The target is glutaredoxin from Pseudomonadota.

Target sequence: MQHVKMYSTAICPYCLMAERLLSAKGVTTIEKRRVDLDPTLREEMITATGRRTVPQIFIGDVHVGGFDDLHQLERQGALETLLEDPSPEASAASVGRGPFNP

Starting nanobody, numbered sequentially along its chain: EVQLLESGGGEVQPGGSLRLSCAASGSIISNYDMSWYRQAPGKQREWVSTITTSGLTAYAESVKGRFTISRDNAKNTLYLQMSSLRAEDTAVYYCARHLASGGFDDLDDLYWGQGTLVTVKP

Predicted structure:
Amino acid sequence: MQHVKMYSTAICPYCLMAERLLSAKGVTTIEKRRVDLDPTLREEMITATGRRTVPQIFIGDVHVGGFDDLHQLERQGALETLLEDPSPEASAASVGRGPFNP
Amino acid sequence: EVQLLESGGGEVQPGGSLRLSCAASGSIISNYDMSWYRQAPGKQREWVSTITTSGLTAYAESVKGRFTISRDNAKNTLYLQMSSLRAEDTAVYYCARHLASGGFDDLDDLYWGQGTLVTVKP
Repeated sequence: MQHVKMYSTAICPYCLMAERLLSAKGVTTIEKRRVDLDPTLREEMITATGRRTVPQIFIGDVHVGGFDDLHQLERQGALETLLEDPSPEASAASVGRGPFNP
Repeated sequence: EVQLLESGGGEVQPGGSLRLSCAASGSIISNYDMSWYRQAPGKQREWVSTITTSGLTAYAESVKGRFTISRDNAKNTLYLQMSSLRAEDTAVYYCARHLASGGFDDLDDLYWGQGTLVTVKP
């Protein structure tokens, strides 16, 4: 399972929706960078993404984007693959799939 | 100027139902994600539900299965159907329009209605 990092706030509905979606795909640990608790993290997020809004989601080295981007990956069937192998050059082929494996 | 006007609040017995409405003007709400928030006396405002421009809905765990968010784009109106109401649902309910792209920065970035009071008698 690739490392997941998310810039978030406590009251953001999209952050909560993203967490629930990732949890449903087997993500048990998310590195939450709380931009509401540390202003330097908001500047870090803007520098890394060019965006000021939360959430901003990274899976391994890949900047997925916000909740809409994450949801689109899930609907396309690509999210599970990215969680296992986000970089084709750096990763082996995907391993087995979860209980909803098509 | 964006204006959101909530209605439909009132007193109800436990287990009862209410439907809240939020009539919008100065903005076409089908172009924006829309939310309901609530604030109980002496507590911070909390998220209740969101409906996205694509029709995806999400709910706070405390209301999931009991509340349904919807909208009627022809009437430019957001709804919250509440059922199986409990005393802890007593609050002022606020309609909110998000900023354009479905991002969230701060509660101050939302456009807020004035609120409608829901009281569930003990």

All structures and effects on binding described here are computed, not measured in an experiment.

## Variant 1: Phe104Met

Phe104Met, in the binder's CDR3 loop, makes predicted binding stronger. Phenylalanine lies against target Ile11, Cys12, Pro13 and Tyr14. Methionine packs only against Cys12 and Pro13 but keeps the main-chain hydrogen bond to target Val54, and binder Gly102 gains a backbone bond to target Phe67. The slimmer, flexible side chain may let the loop settle closer to the target's backbone. Met104 enters the working design.

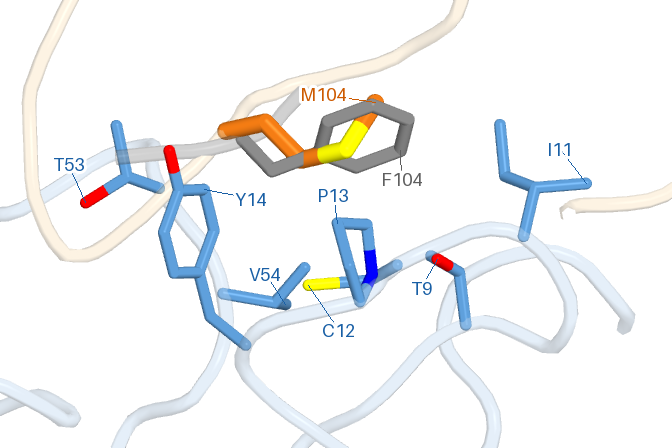
Phe104Met, with the old side chain in gray, the new one in orange and target residues, including Cys12, Pro13 and Val54, in blue. Only one of the repeated predictions is pictured each time, with dashes for its possible hydrogen bonds; the discussion ignores those that don't recur across predictions.

## Variant 2: Ser101Asp and Gly102Leu

Ser101Asp and Gly102Leu in CDR3 together decrease predicted affinity. In the working design, Ser101 hydrogen-bonds to target Asp68 and Gly102 to the backbone of target Phe67. The variant cannot be placed reliably, so its contacts are unknown. Charge repulsion from Asp68 and crowding by leucine are both plausible, and neither mutation is kept.

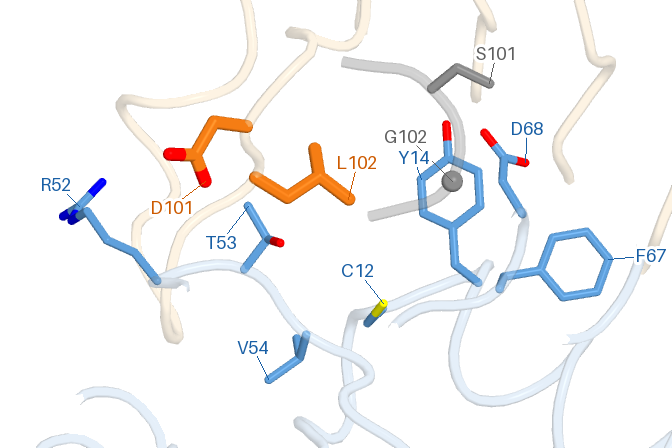
Ser101Asp and Gly102Leu laid onto the working design's pose, near target Tyr14, Phe67 and Asp68.

## Variant 3: Tyr59Leu

Tyr59Leu in CDR2 leaves predicted binding about the same. Tyrosine hydrogen-bonds through its backbone to target Arg20, whereas leucine only grazes target Leu16 and Arg20. Neither the ring nor that bond seems to contribute much here. Tyr59 stays.

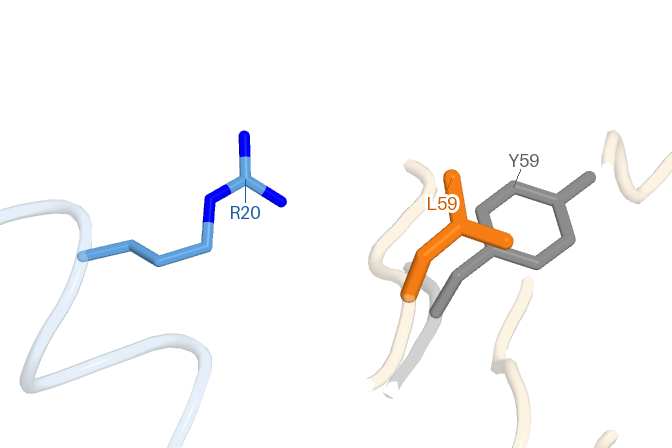
Tyr59Leu beside target Arg20.

## Variant 4: Thr57Ile and Asp106Gly

Thr57Ile in CDR2 and Asp106Gly in CDR3 are jointly predicted to stabilize the complex. Binder position 57 has no persistent target contact before or after, and position 106 merely loses a light touch on target Ile11. The contacts do not explain the gain. Both mutations are carried forward.

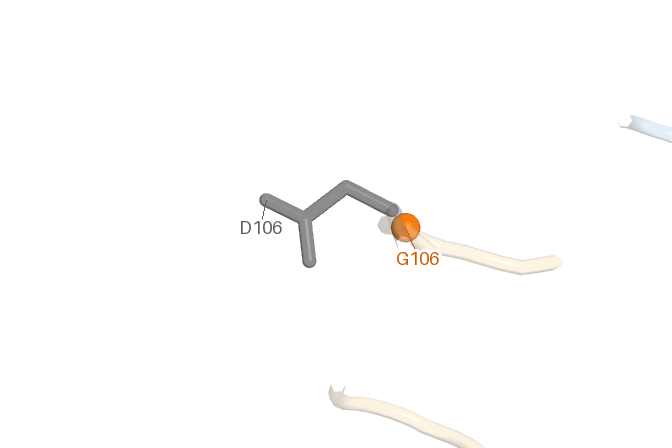
Asp106Gly, with no target residue close enough to be drawn.

## Variant 5: Leu56His and Met104Tyr

With Leu56His in CDR2 and Met104Tyr in CDR3, predicted binding is much weaker. Binder Leu56 rests on target Phe67 and His71, while Met104 sits against target Cys12 and Pro13. No dependable binding geometry emerges for the variant. A polar ring may suit the first site poorly, or a bulky one may crowd the second. The pair is dropped.

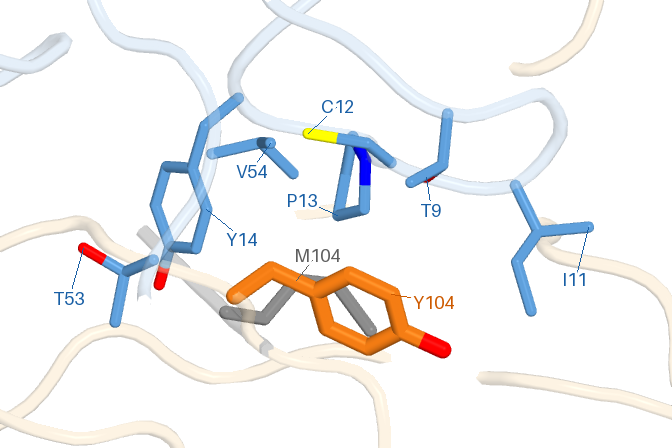
Met104Tyr near target Cys12, Pro13, Tyr14 and Val54.

## Variant 6: Met104Phe

The reversion Met104Phe decreases predicted affinity. Phenylalanine adds packing against target Ile11, Tyr14 and Val54, but hydrogen bonds disappear from binder Ser101, Gly102 and Asp105 to target Asp68, Phe67 and Arg42, respectively. As in the first variant, the ring appears to gain local contact at the expense of the surrounding loop's fit. Met104 is retained.

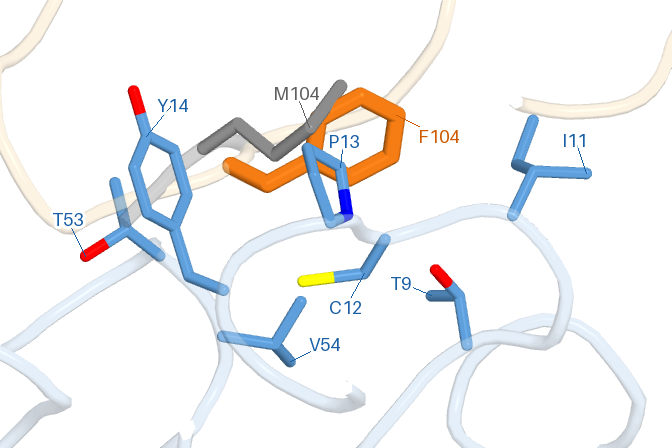
Met104Phe among target Ile11, Cys12, Pro13, Tyr14 and Val54.

## Variant 7: Gly102Phe and Asp105Leu

Combining Gly102Phe and Asp105Leu in CDR3 is predicted to destabilize the complex. Phe102 lies against target Asp68, but the backbone bond to target Phe67 is lost, as is binder Ser101's bond to Asp68. Binder Asp105 forms salt bridges with target Arg42 and Arg52, which uncharged leucine only brushes. Although binder Met104 gains packing on target Ile11, trading polar interactions for hydrophobic bulk seems unfavorable here. Both mutations are set aside.

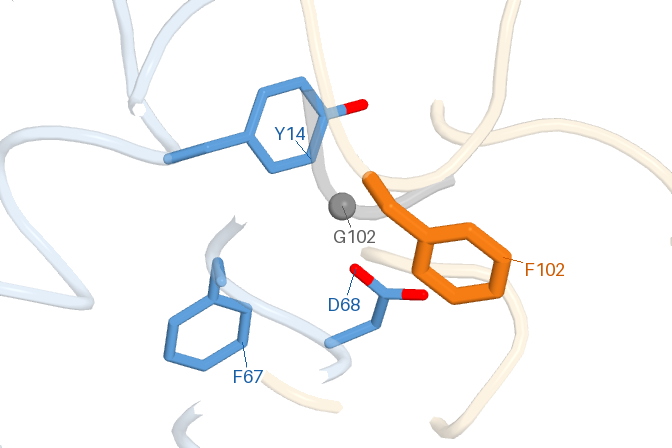
Gly102Phe with target Tyr14, Phe67 and Asp68.

## Variant 8: Leu56His and Ala100Ile

Predicted binding is weaker with Leu56His in CDR2 and Ala100Ile in CDR3. Histidine packs against target Met17 in place of leucine's partners, Phe67 and His71. Ile100 remains peripheral, skimming target Tyr14 and Thr53, and binder His98 loses its packing on target Pro13. The lost leucine contacts are a likely cost, though the mutations are not separated. The working design stands.

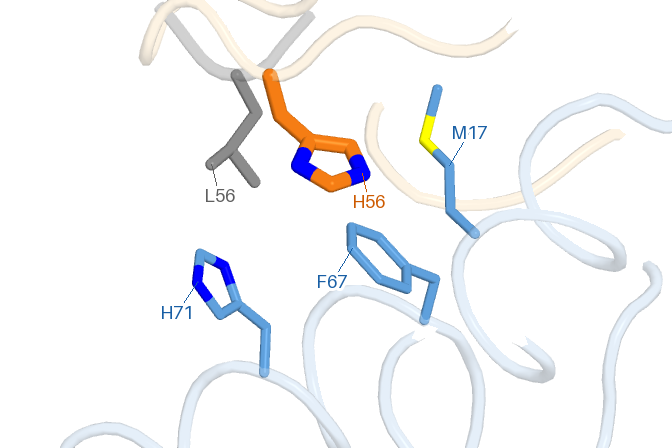
Leu56His beside target Met17, Phe67 and His71.

## Variant 9: Ala100Arg and Gly103Val

Ala100Arg and Gly103Val in CDR3 greatly increase predicted affinity. The small original residues hardly reach the target. Arg100 now packs against target Thr53 and makes a backbone hydrogen bond to target Tyr14, while Val103 fits against target Thr53 and Val54. Binder Leu56 adds contact with target Met17, although binder Asp105 loses its backbone bond to target Arg42. Filling unused space along the target's Thr53–Val54 loop probably helps, but the credit belongs to the pair. Both join the working design.

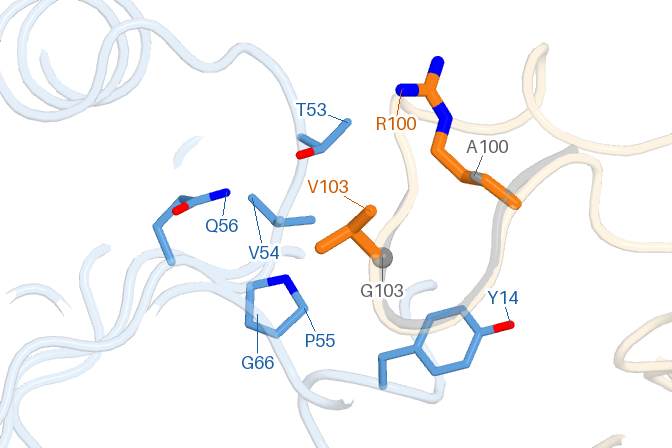
Ala100Arg and Gly103Val with target Tyr14, Thr53, Val54 and Pro55.

## Variant 10: Ser101Gly

Ser101Gly alone makes predicted binding much weaker. It removes the CDR3 serine that hydrogen-bonds to target Asp68, and the binder no longer has a reliable placement. Losing a hydroxyl suited to that carboxylate could explain the result, as could glycine's added flexibility. Ser101 is kept.

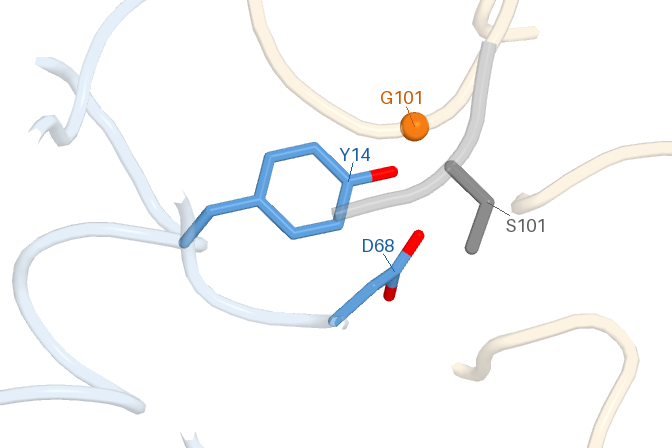
Ser101Gly near target Tyr14 and Asp68.

## Variant 11: Val103Gly and Met104Phe

Val103Gly and Met104Phe restore two starting CDR3 residues, and predicted affinity decreases sharply. Glycine gives up valine's packing on target Thr53 and Val54. Phenylalanine keeps methionine's contacts and adds target Ile11, while binder Thr50 replaces Leu56 against target Met17. Because Met104Phe alone has a smaller cost in an earlier background, Val103 probably contributes in its own right. Neither reversion is adopted.

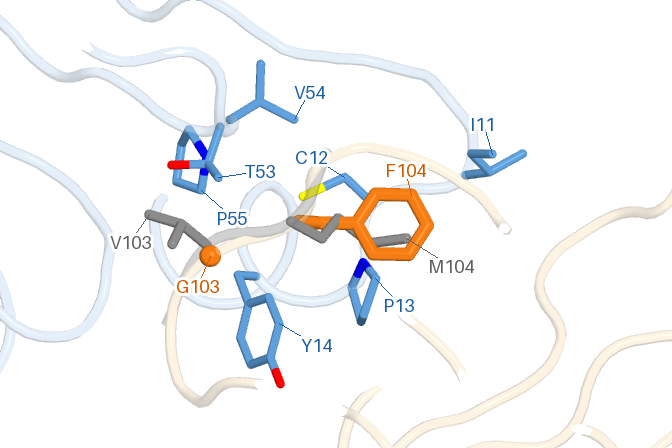
Val103Gly and Met104Phe with target Ile11, Cys12, Thr53 and Val54.

## Variant 12: Tyr59Asp and Gly102Asn

Tyr59Asp in CDR2, paired with Gly102Asn in CDR3, is predicted to destabilize the complex severely. The original residues make backbone hydrogen bonds to target Arg20 and Phe67, respectively, and the variant's pose is too uncertain to interpret. Position 59's tolerance of leucine points toward the lost glycine, but aspartate could carry its own penalty. Both are discarded.

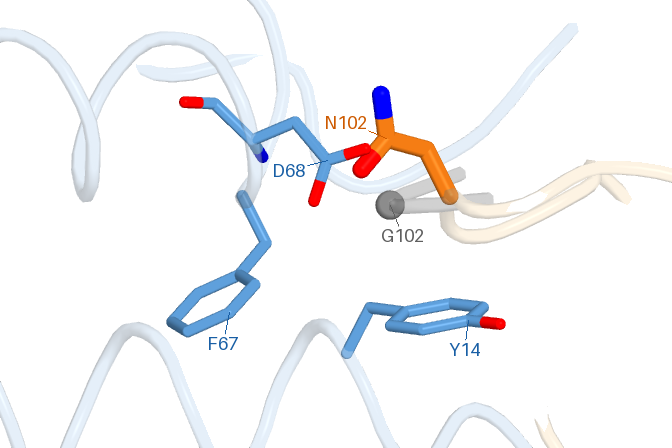
Gly102Asn laid onto the working design's pose, near target Tyr14, Phe67 and Asp68.

## Variant 13: Gly102Leu and Met104Tyr

Gly102Leu and Met104Tyr give far weaker predicted binding. They replace CDR3 residues whose backbones bond to target Phe67 and Val54, and the resulting complex has no trustworthy arrangement. Larger side chains may prevent the close approach that main-chain pairing requires. The working design is unchanged.

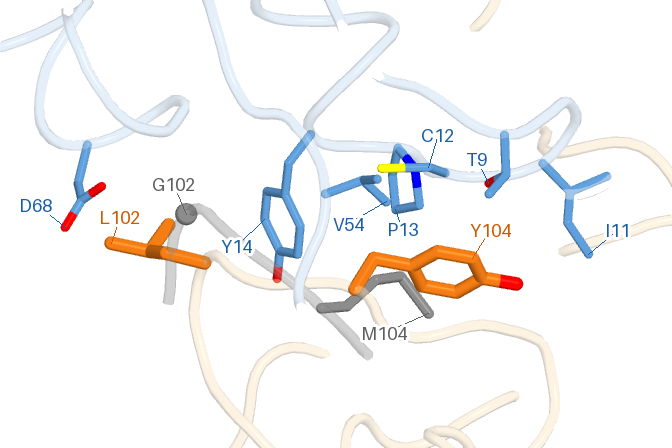
Gly102Leu and Met104Tyr near target Cys12, Tyr14, Val54 and Asp68.

## Variant 14: Tyr59Leu and Gly102Asn

When Tyr59Leu accompanies Gly102Asn, predicted affinity decreases greatly. Leu59 again loses the bond to target Arg20. Asn102 exchanges the backbone bond to target Phe67 for glancing contacts with target Tyr14, Val54, Pro55 and Phe67. Binder Leu56 and Val103 lose packing on target Met17 and Val54, respectively, and binder Glu61 loses its salt bridge to Arg20. Since Tyr59Leu alone is roughly neutral in an earlier design, asparagine is the likelier cause. Neither is kept.

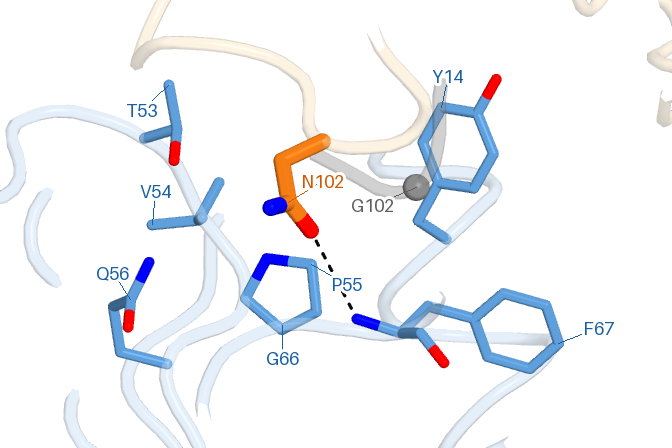
Gly102Asn among target Tyr14, Val54, Pro55 and Phe67.

## Variant 15: Ser101Tyr and Met104Trp

Ser101Tyr and Met104Trp put large rings into CDR3 and are predicted to destabilize the complex strongly. Tyr101 lacks serine's hydrogen bond to target Asp68. Trp104 spreads across target Ile11 through Tyr14 and keeps the bond to target Val54, but binder Tyr37, Leu56 and Glu61 lose interactions with target Ile11, Met17 and Arg20, respectively. Such scattered losses suggest that the bulk shifts the whole binder. The pair is rejected.

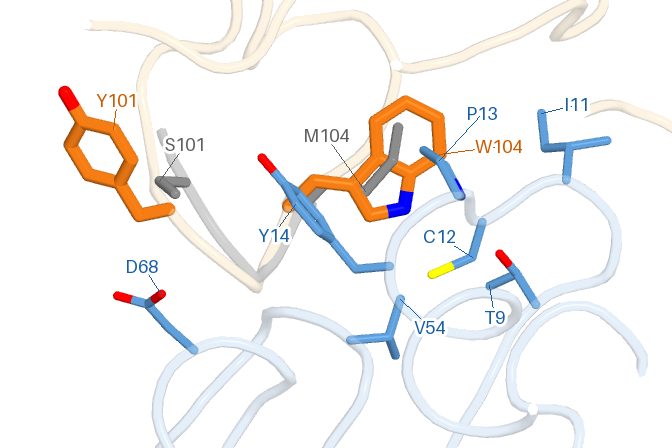
Ser101Tyr and Met104Trp with target Ile11, Cys12, Tyr14, Val54 and Asp68.

## Variant 16: Arg100Tyr and Gly102Phe

With Arg100Tyr and Gly102Phe in CDR3, predicted binding becomes much weaker. Binder Arg100 engages target Tyr14 and Thr53, and Gly102 bonds to target Phe67. The new contacts cannot be assigned with confidence, though the rings may be too large for this closely fitted segment. Arg100 and Gly102 remain.

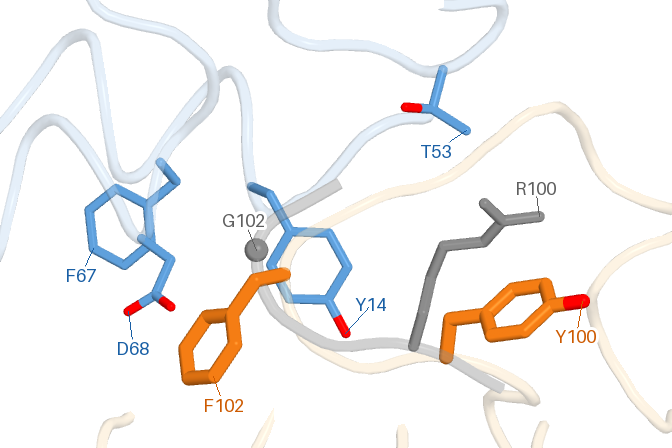
Arg100Tyr and Gly102Phe near target Tyr14, Thr53, Phe67 and Asp68.

## Variant 17: Thr50Phe and Leu56His

The CDR2 mutations Thr50Phe and Leu56His decrease predicted affinity. Where threonine scarcely meets target Pro13, Phe50 covers target Pro13, Tyr14 and Met17. His56, however, leaves target Phe67 and only skims target Met17 and His71. Binder Ala58 also loses its packing on Met17, and binder His98 its hydrogen bond to Tyr14. The added aromatic contact apparently cannot offset these losses, and neither mutation goes forward.

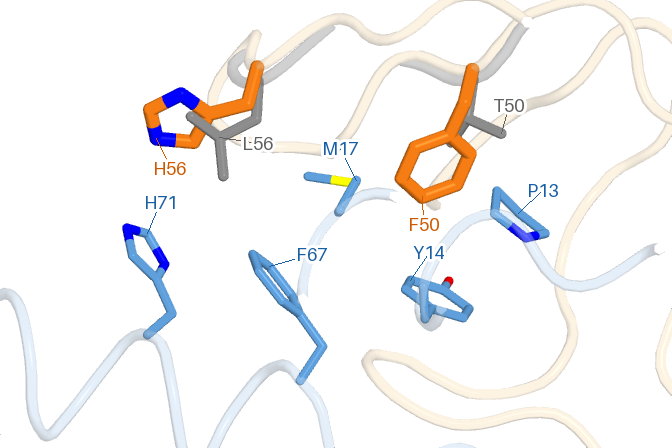
Thr50Phe and Leu56His with target Pro13, Tyr14, Met17, Phe67 and His71.

## Variant 18: Tyr59Phe and Gly102Tyr

Tyr59Phe with Gly102Tyr brings a large decrease in predicted affinity. Phe59 preserves the backbone bond to target Arg20. Tyr102 packs against target Tyr14, Phe67 and Asp68 but forfeits the backbone bond to Phe67, and binder Arg100 loses its hold on target Tyr14 and Thr53. The damage therefore probably comes from position 102, where a side chain appears to displace the loop. The working design keeps Tyr59 and Gly102.

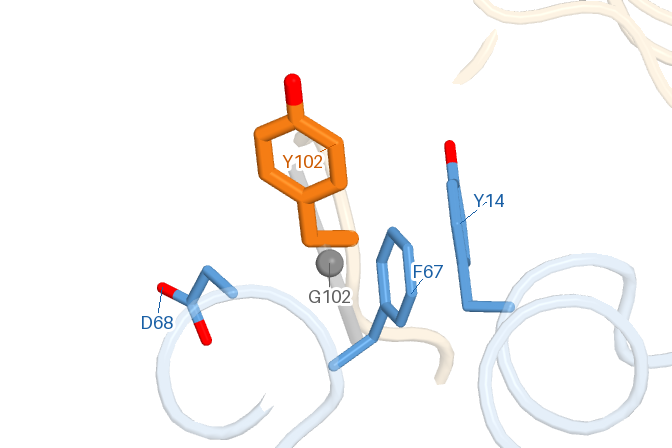
Gly102Tyr beside target Tyr14, Phe67 and Asp68.

## Variant 19: Ser101His and Asp105Gly

Ser101His and Asp105Gly in CDR3 are predicted to destabilize the complex greatly. Serine hydrogen-bonds to target Asp68, and aspartate forms a salt bridge with target Arg52. The variant has no well-defined placement. Histidine may be too large to stand in for serine, and glycine offers no charge, but their shares of the loss are unknown. Both are dropped.

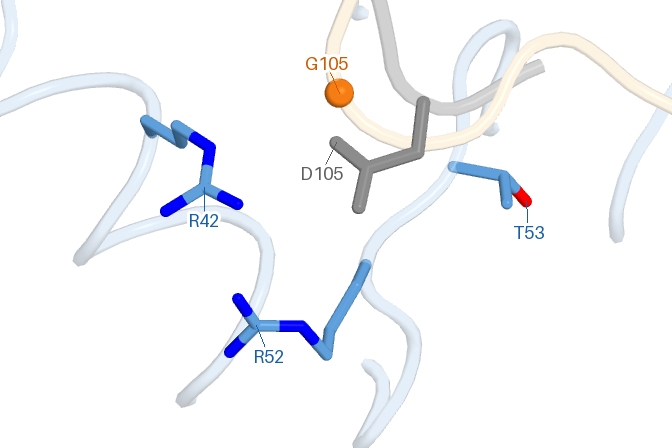
Asp105Gly near target Arg42, Arg52 and Thr53.

## What this target wants from a binder

The best design is variant 9, which carries Thr57Ile, Ala100Arg, Gly103Val, Phe104Met and Asp106Gly. Its predicted binding is much stronger than that of the starting nanobody, and its interface is modelled with confidence.

Final sequence: EVQLLESGGGEVQPGGSLRLSCAASGSIISNYDMSWYRQAPGKQREWVSTITTSGLIAYAESVKGRFTISRDNAKNTLYLQMSSLRAEDTAVYYCARHLRSGVMDGLDDLYWGQGTLVTVKP

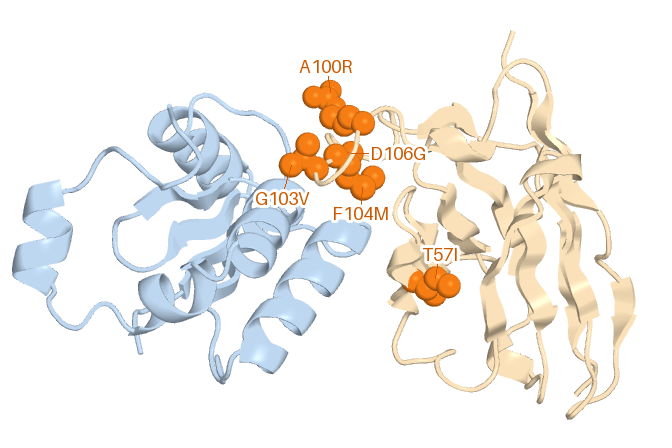
The final complex, with the target in pale blue, the binder in pale orange and side chains that differ from the start as orange spheres.

The predictions favor a CDR3 that lies close enough to bond with the backbones of target Val54 and Phe67. The clearest preferences, each isolated by a single mutation, are serine over glycine at binder position 101, facing target Asp68, and flexible methionine over phenylalanine at 104, against target Cys12. Glycine is favored at 102: every replacement accompanies weaker predicted binding, although none is tested alone. Binder Arg100 and Val103 are favored as a pair along target Thr53 and Val54. Paired mutations also support an acidic residue at binder position 105, opposite target Arg52, and hydrophobic leucine at 56, against target Met17, Phe67 and His71. Binder Ile57 and Gly106 help together for reasons the contacts leave open.

Several binder residues contribute contacts but are never varied: Asp33 and His98 at target Tyr14, Tyr37 and Leu107 at target Ile11, Trp47 at target Pro13 and Leu16, Ala58 at target Met17, and Glu61 at target Arg20. Binder position 59 tolerates leucine.

The predictions disfavor aromatic rings at binder position 104, added bulk at 101 or 102, histidine at 56 and loss of the charge at 105. Extra packing appears to help where it fills free space, but not when it costs the hydrogen bonds that seat CDR3.